User: The target is a reverse transcriptase from Bacteroidales.

Target sequence: MVNGVDFIPERDMELYEAYRRALKMREVKSHREAVMRAISSHASRFWISTLQAYRGILLIRKGKTKEKGRSIRNKMIDDIYGIYKELEKKREFKGSSVYFITSFAVYQTAPCFYISYSRALAIIQRINRERKNGR

Starting minibinder: MEEEEKELAREALRAVMKAFKRLHDRIEELLEENDDGDDDDDEAVQKEIKIADSSQEILVQIYQALQRIMSED

A model of the two together, with the target as the first chain:
């Protein structure tokens, strides 16, 4: 992963499409509200690598988490761990490694994009510029 | 597609899942061997992760589809 920054084109396009759908809603009165609704919409998966989720889950299992729900990333890891715990109970995952179960968990539908407003706005503005110039 | 073809697909998925479990077990072993904290620099770990990731989304989708079929029974 280059420099550890979340440059994830597939997530960015999903977020942008959610933003475009929000703009079409009658009750949405501003671009700011459309961005907020996009962030809160369901994502096709958790947009984090299996390795990063795995490391976070290992810390939780060892009781070494620093601040629960404090950062967006910690919130995401907590939510992934919840799914992990449900998968762990299934017969077909009995005896499976933590890494394997985590890999299935991160590909589940996520409840939101786990991204700040400022970063989401930057992504959306970048894609708007690209679509204007790339026609 | 009849019940015989569905059963063959189920068996094939089990075999694929078994192979992926062994691959993921190997990744976990490598991560435990490199417990110095920064596994991003380990070329062997990154290579195995890349191999595992290349079709993981498809595997999960197939698994979920079969689970829906078996629950509808």
């Amino acid at each position: 992963m280059v420099n550890g920054v979340d440059f994830i084109p597939e997530r960015d396009m999903e977020l942008y499409e959610a933003y475009r759908r929000a703009l079409k809603m009658r009750e949405v009165k501003s671009h700011r509200e459309a961005v907020m609704r996009a962030i809160s919409s369901h994502a096709s998966r958790f947009w984090i690598s299996t390795l990063q989720a795995y490391r976070g889950i290992l810390l939780i299992r060892k009781g070494k988490t620093k601040e629960k729900g404090r950062s967006i990333r910690n919130k995401m890891i907590d939510d992934i761990y919840g799914i992990y715990k449900e998968l762990e109970k299934k017969r077909e995952f009995k005896g499976s490694s933590v890494y394997f179960i985590t890999s299935f968990a991160v590909y589940q539908t996520a409840p939101c994009f786990y991204i700040s407003y400022s970063r989401a706005l930057a992504i959306i503005q970048r894609i708007n510029r690209e679509r204007k110039n790339g026609r | 597609m009849e019940e015989e073809e569905k059963e063959l697909a189920r068996e094939a998925l089990r075999a694929v899942m078994k192979a992926f479990k062994r691959l993921h077990d190997r990744i976990e072993e490598l991560l435990e061997e490199n417990d110095d904290g920064d596994d991003d620099d380990d070329e062997a770990v990154q290579k195995e992760i890349k191999i595992a990731d290349s079709s993981q989304e498809i595997l999960v989708q197939i698994y979920q589809a079969l689970q829906r079929i078996m629950s509808e029974d």

Expert: All structures and binding changes discussed here are computed predictions, not laboratory measurements.

User: Binder E28 touches target Y54 and hydrogen-bonds to S97 and the V98 and Y99 backbone, while binder V60 rests against target F104 and Y107. Does E28Y with V60I leave predicted binding intact?

Expert: No, it severely impairs predicted binding, and the mutant has no reliable placement. Tyrosine may be too bulky for that polar site, though V60I could also be responsible.

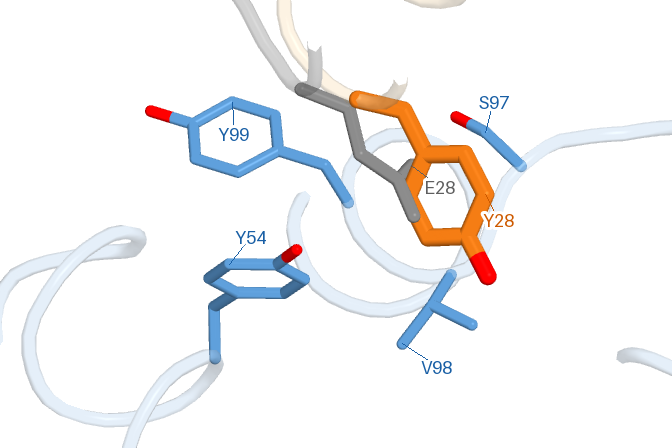
E28Y beside target Y54, S97, V98 and Y99, with the old side chain gray, the new one orange and target residues blue. Throughout, dashed lines are the polar contacts of just the one model drawn; the text follows the consensus of the predictions, so the two can differ.

User: Binder L31 nestles against target L51, Y54 and Y99, and binder Q64 hydrogen-bonds to target Q108. Is L31F with Q64E harmful or helpful?

Expert: Very harmful, the predictions suggest, with no convincing complex. The ring may crowd leucine's niche, or the added charge may be unwelcome.

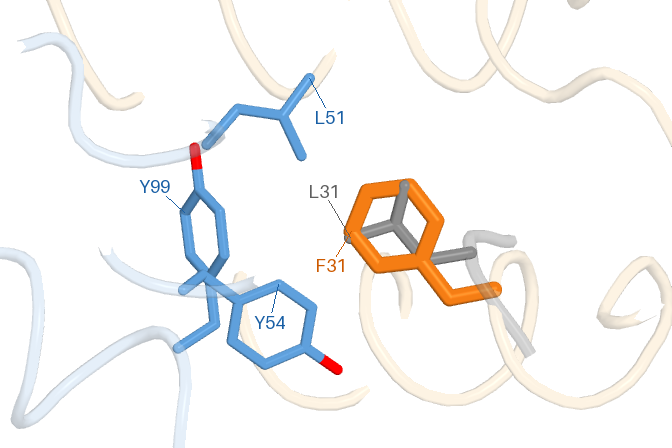
L31F beside target L51, Y54 and Y99.

User: Binder I27 touches target Y99, and binder Y63 lies against target F93 and F104 while hydrogen-bonding to E92. Does I27V with Y63D undermine what the parent sequence does well?

Expert: Yes, it badly undermines modelled binding, leaving the binder's position uncertain. Aspartate removes a ring and brings negative charge toward target E92, a plausible cause, though I27V may contribute.

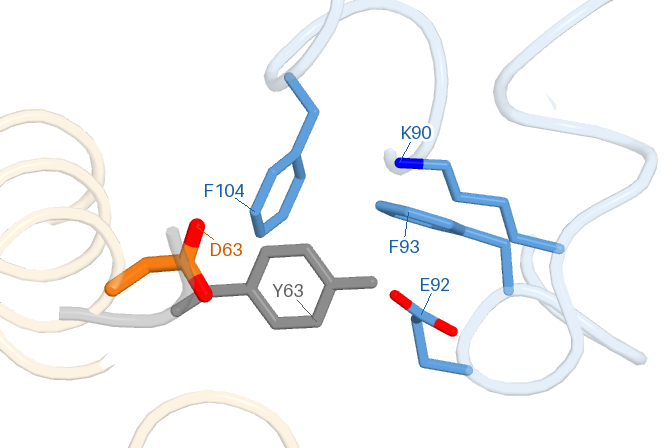
Y63D beside target K90, E92, F93 and F104.

User: Binder D25 hydrogen-bonds to target S97. State how D25G, with I27M at the contact with target Y99, alters the interaction.

Expert: The predicted interaction is greatly diminished, and no dependable arrangement emerges. Glycine may loosen the first helix, and flexible methionine may fit less snugly.

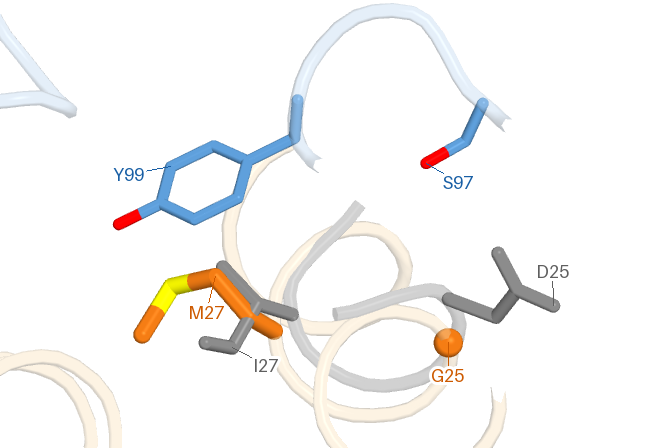
I27M and D25G beside target S97 and Y99.

User: Binder R14 has no lasting target contact, and binder E57 leans on target Y107. Does R14D with E57A leave predicted binding intact?

Expert: Yes, and it improves predicted binding, so this mutant becomes the parent sequence. D14 has no stable partner, and A57 only grazes target Y107. The binder shifts, bringing its L13, M17 and F20 against target E92, F104 and F100 respectively, while its K21 and D25 lose hydrogen bonds. The added packing may explain the gain, but neither substitution can be credited alone.

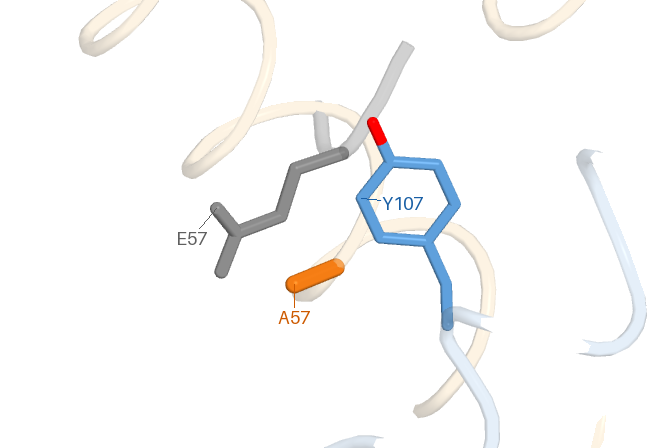
E57A beside target Y107.

User: Binder Y63 now touches target L87 as well as E92, F93 and F104, and binder Q64 still bonds to target Q108. Is Y63W with Q64D harmful or helpful?

Expert: Harmful, according to the predictions. W63 bonds to target E92 and touches K90 and F104, but not L87 or F93. Binder D64 has no steady partner, perhaps being too short to reach target Q108. Either loss could matter.

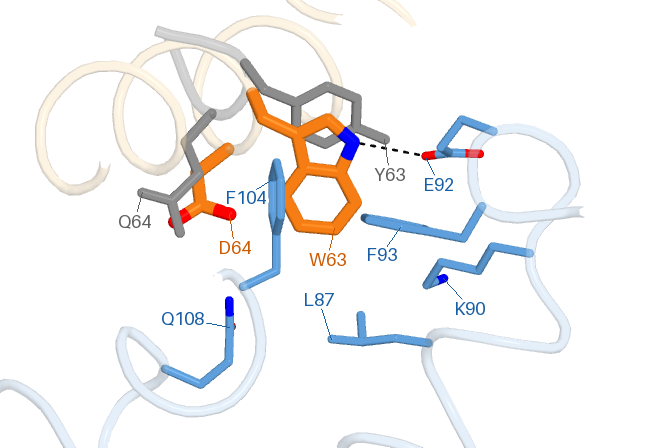
Y63W and Q64D near target L87, K90, E92, F93, F104 and Q108, with the old binder overlaid on the new pose.

User: Binder H24 sits against target Y99 and F100 and hydrogen-bonds to S103. Does H24S, with Y63D removing the ring beside target F93 and F104, undermine the parent sequence's strengths?

Expert: Yes, predicted binding falls sharply, with no credible docking. Both mutants containing Y63D behave this way, suggesting that the ring matters, although small serine probably also sacrifices packing.

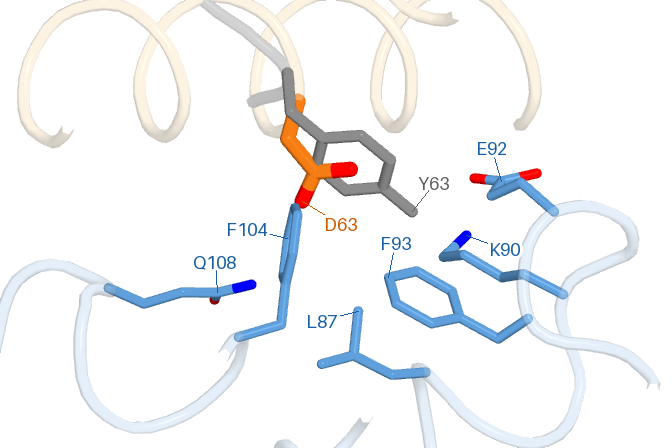
Y63D near target L87, E92, F93 and F104, with the mutant overlaid on the parent's pose.

User: Binder L66 makes no regular target contact. State how L66Y, with Y63W at the patch around target F93 and F104, alters the interaction.

Expert: The modelled interaction is enhanced, and both substitutions join the parent sequence. W63 spans target L87, K90, E92, F93 and F104, keeping the E92 hydrogen bond, while Y66 bonds to target R91. The binder shifts: its F20 loses packing, but its K21 regains the target E92 backbone, its I27 meets target Y99, and its E28 bonds to target Y54. Since Y63W fares worse alongside Q64D, its value seems to depend on its neighbors.

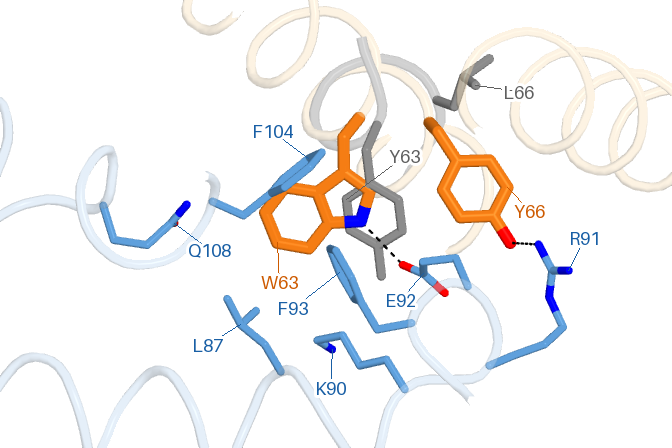
Y63W and L66Y near target L87, K90, R91, E92, F93 and F104, with the old binder overlaid on the new pose.

User: Binder I49 contacts target L51, and binder A57 now rests on target Y107. Does I49V with A57V leave predicted binding intact?

Expert: No, it is expected to impair binding. V57 still meets target Y107, but V49 loses target L51 and only brushes Y99. Valine may be too short at binder position 49.

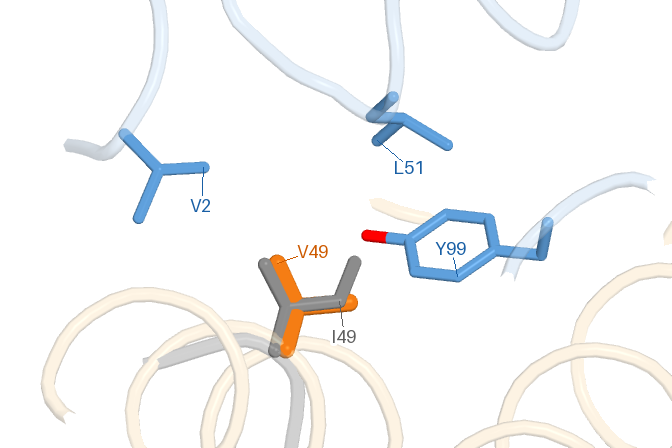
I49V beside target V2, L51 and Y99.

User: Binder Y66 hydrogen-bonds to target R91. Is Y66I harmful or helpful?

Expert: Very harmful in the prediction. I66 finds no lasting contact, and binder Q56 loses its bond to the target S103 backbone, although binder Q67 gains one to target E92. This single substitution shows tyrosine's contribution, probably through its reach and hydroxyl group.

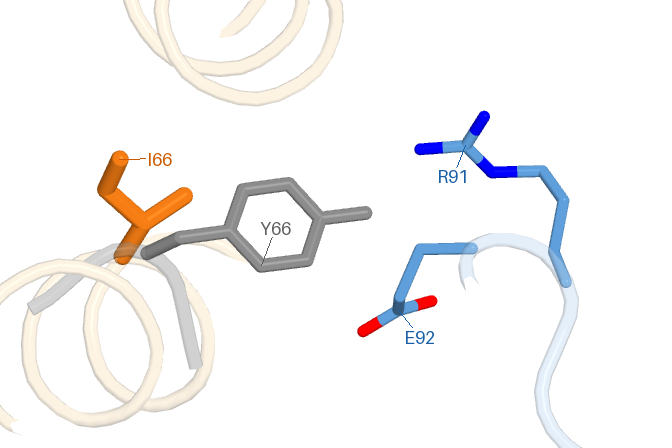
Y66I beside target R91 and E92.

User: Binder K21 bonds to the target E92 backbone and lies on F100, while binder D53 skims target T50 and Y107. Does K21E with D53G undermine what the parent sequence does well?

Expert: Yes, it greatly undermines predicted binding. E21 keeps target F100 but bonds to S96 instead of E92, and G53 hardly reaches target Y107. Glutamate cannot donate lysine's hydrogen bond, and glycine may weaken the second helix, so both are suspects.

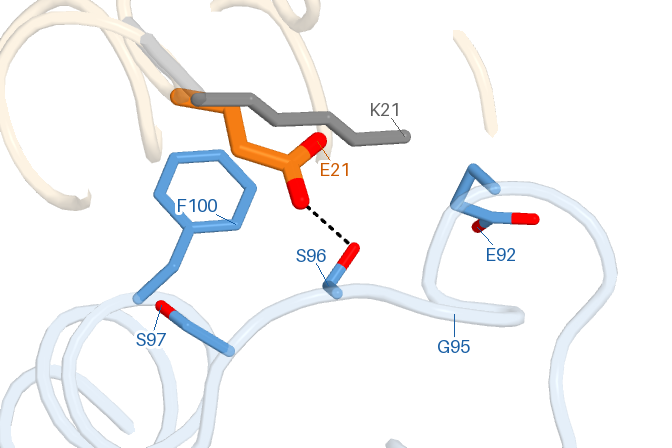
K21E beside target E92, S96 and F100.

User: Binder E28 now hydrogen-bonds to target Y54 and touches Y54 and Y99. State how the E28Q substitution alters the interaction.

Expert: The predicted interaction is enhanced, and E28Q enters the parent sequence. Q28 stays against target Y54 and bonds to the V98 and Y99 backbone. The starting glutamate makes those bonds too, so glutamine's advantage may be that a neutral amide is easier to bury.

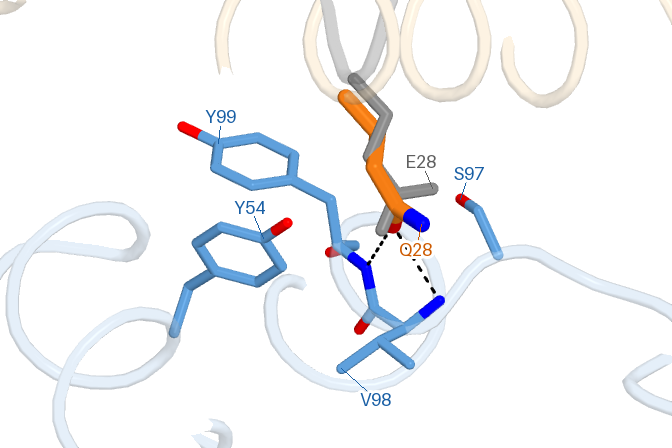
E28Q beside target Y54, S97, V98 and Y99.

User: Binder K21 still contacts target F100 and the E92 backbone, and binder I27 touches target Y99. Does K21I with I27L leave predicted binding intact?

Expert: No, computed binding is much weaker. Both positions keep their packing partners, but the bond to target E92 disappears. Hydrogen bonds elsewhere rearrange, with binder H24 and D25 losing theirs to target S103 and S97. Both mutants lacking K21 fare poorly, which points to lysine without isolating it.

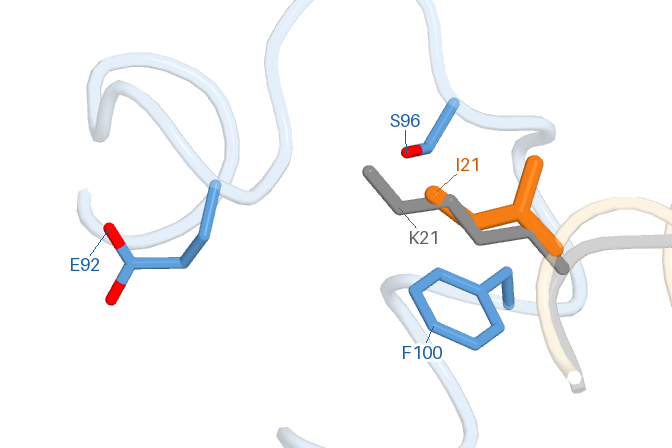
K21I beside target E92, S96 and F100.

User: Binder R10 lies against target R91 despite their like charges, and binder V45 has no consistent contact. Is R10Q with V45T harmful or helpful?

Expert: Harmful, going by the predictions. Q10 still touches target R91, but binder Y66 loses its bond there, and binder L13 leaves target E92. Those losses may outweigh any relief of repulsion, though why they occur is unclear.

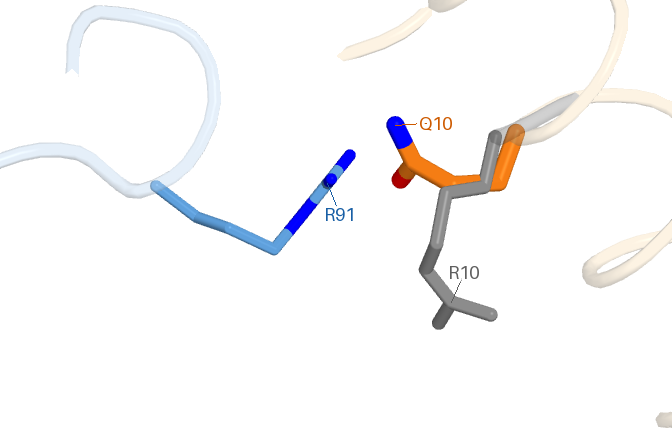
R10Q beside target R91.

User: Binder H24 touches target Y99 and F100 and bonds to S103. Does H24F undermine the parent sequence's strengths?

Expert: Yes, it undermines predicted binding. F24 touches all three residues but cannot hydrogen-bond to target S103. Contacts gained elsewhere apparently do not compensate, suggesting that this ring needs a polar atom.

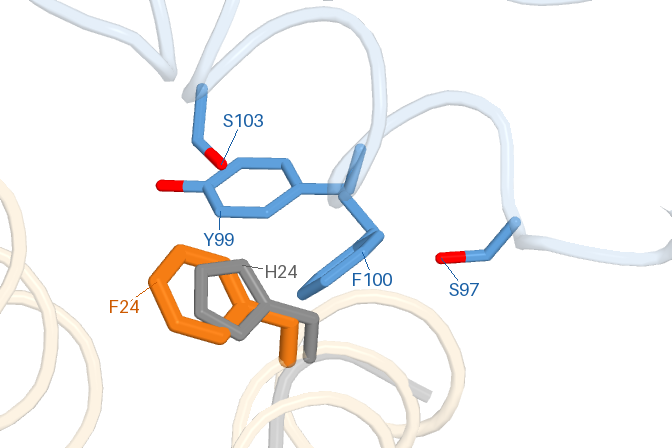
H24F beside target S97, Y99, F100 and S103.

User: Binder Q64 now lacks a steady partner, and binder Q67 just brushes target K90. State how Q64R with Q67E alters the interaction.

Expert: It leaves the predicted interaction essentially unaltered, so the parent sequence stays. R64 bonds to the target Y107 backbone, and E67 forms a salt bridge with target K90. Repulsion between E67 and nearby target E92 may cancel the benefit.

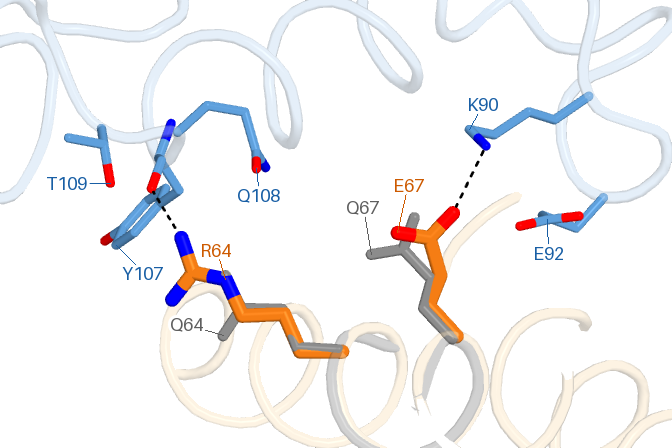
Q67E and Q64R beside target K90, E92 and Y107.

User: Which design is best overall, and what does this target want?

Expert: The best carries R14D, E28Q, E57A, Y63W and L66Y, and is predicted to bind far better than the starting design.

Final sequence: MEEEEKELAREALDAVMKAFKRLHDRIQELLEENDDGDDDDDEAVQKEIKIADSSQAILVQIWQAYQRIMSED

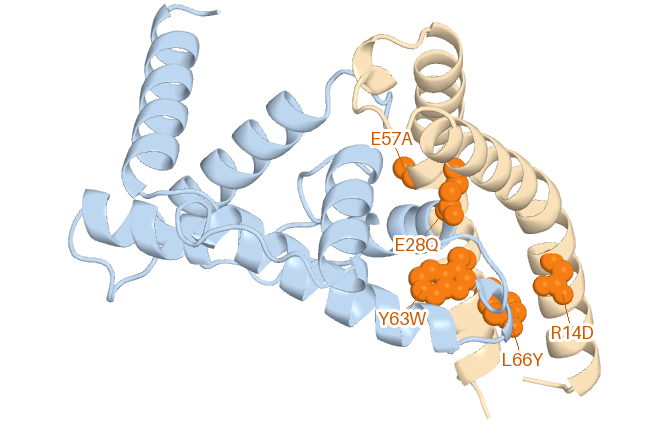
The final complex, with the target pale blue, the binder pale orange and side chains that differ from the start as orange spheres.

The predictions favor two helices covering the target's aromatic surface. A large aromatic at binder position 63, together with nonpolar M17, L59 and V60, covers the region around target F93 and F104. Aliphatic binder residues I27, L31 and I49 cover the patch formed by target L51, Y54 and Y99.

Polar groups complete the fit. Single substitutions support binder tyrosine at 66 for target R91, glutamine at 28 for the target V98 and Y99 backbone, and histidine at 24 for target S103. Paired substitutions suggest keeping binder K21 for the target E92 backbone.

The predictions disfavor purely nonpolar replacements at binder positions 24 and 66. Less certainly, because the evidence comes from pairs, they argue against aspartate at 63, bulky rings at 28 or 31, a shorter side chain at 49, and glycine within either helix.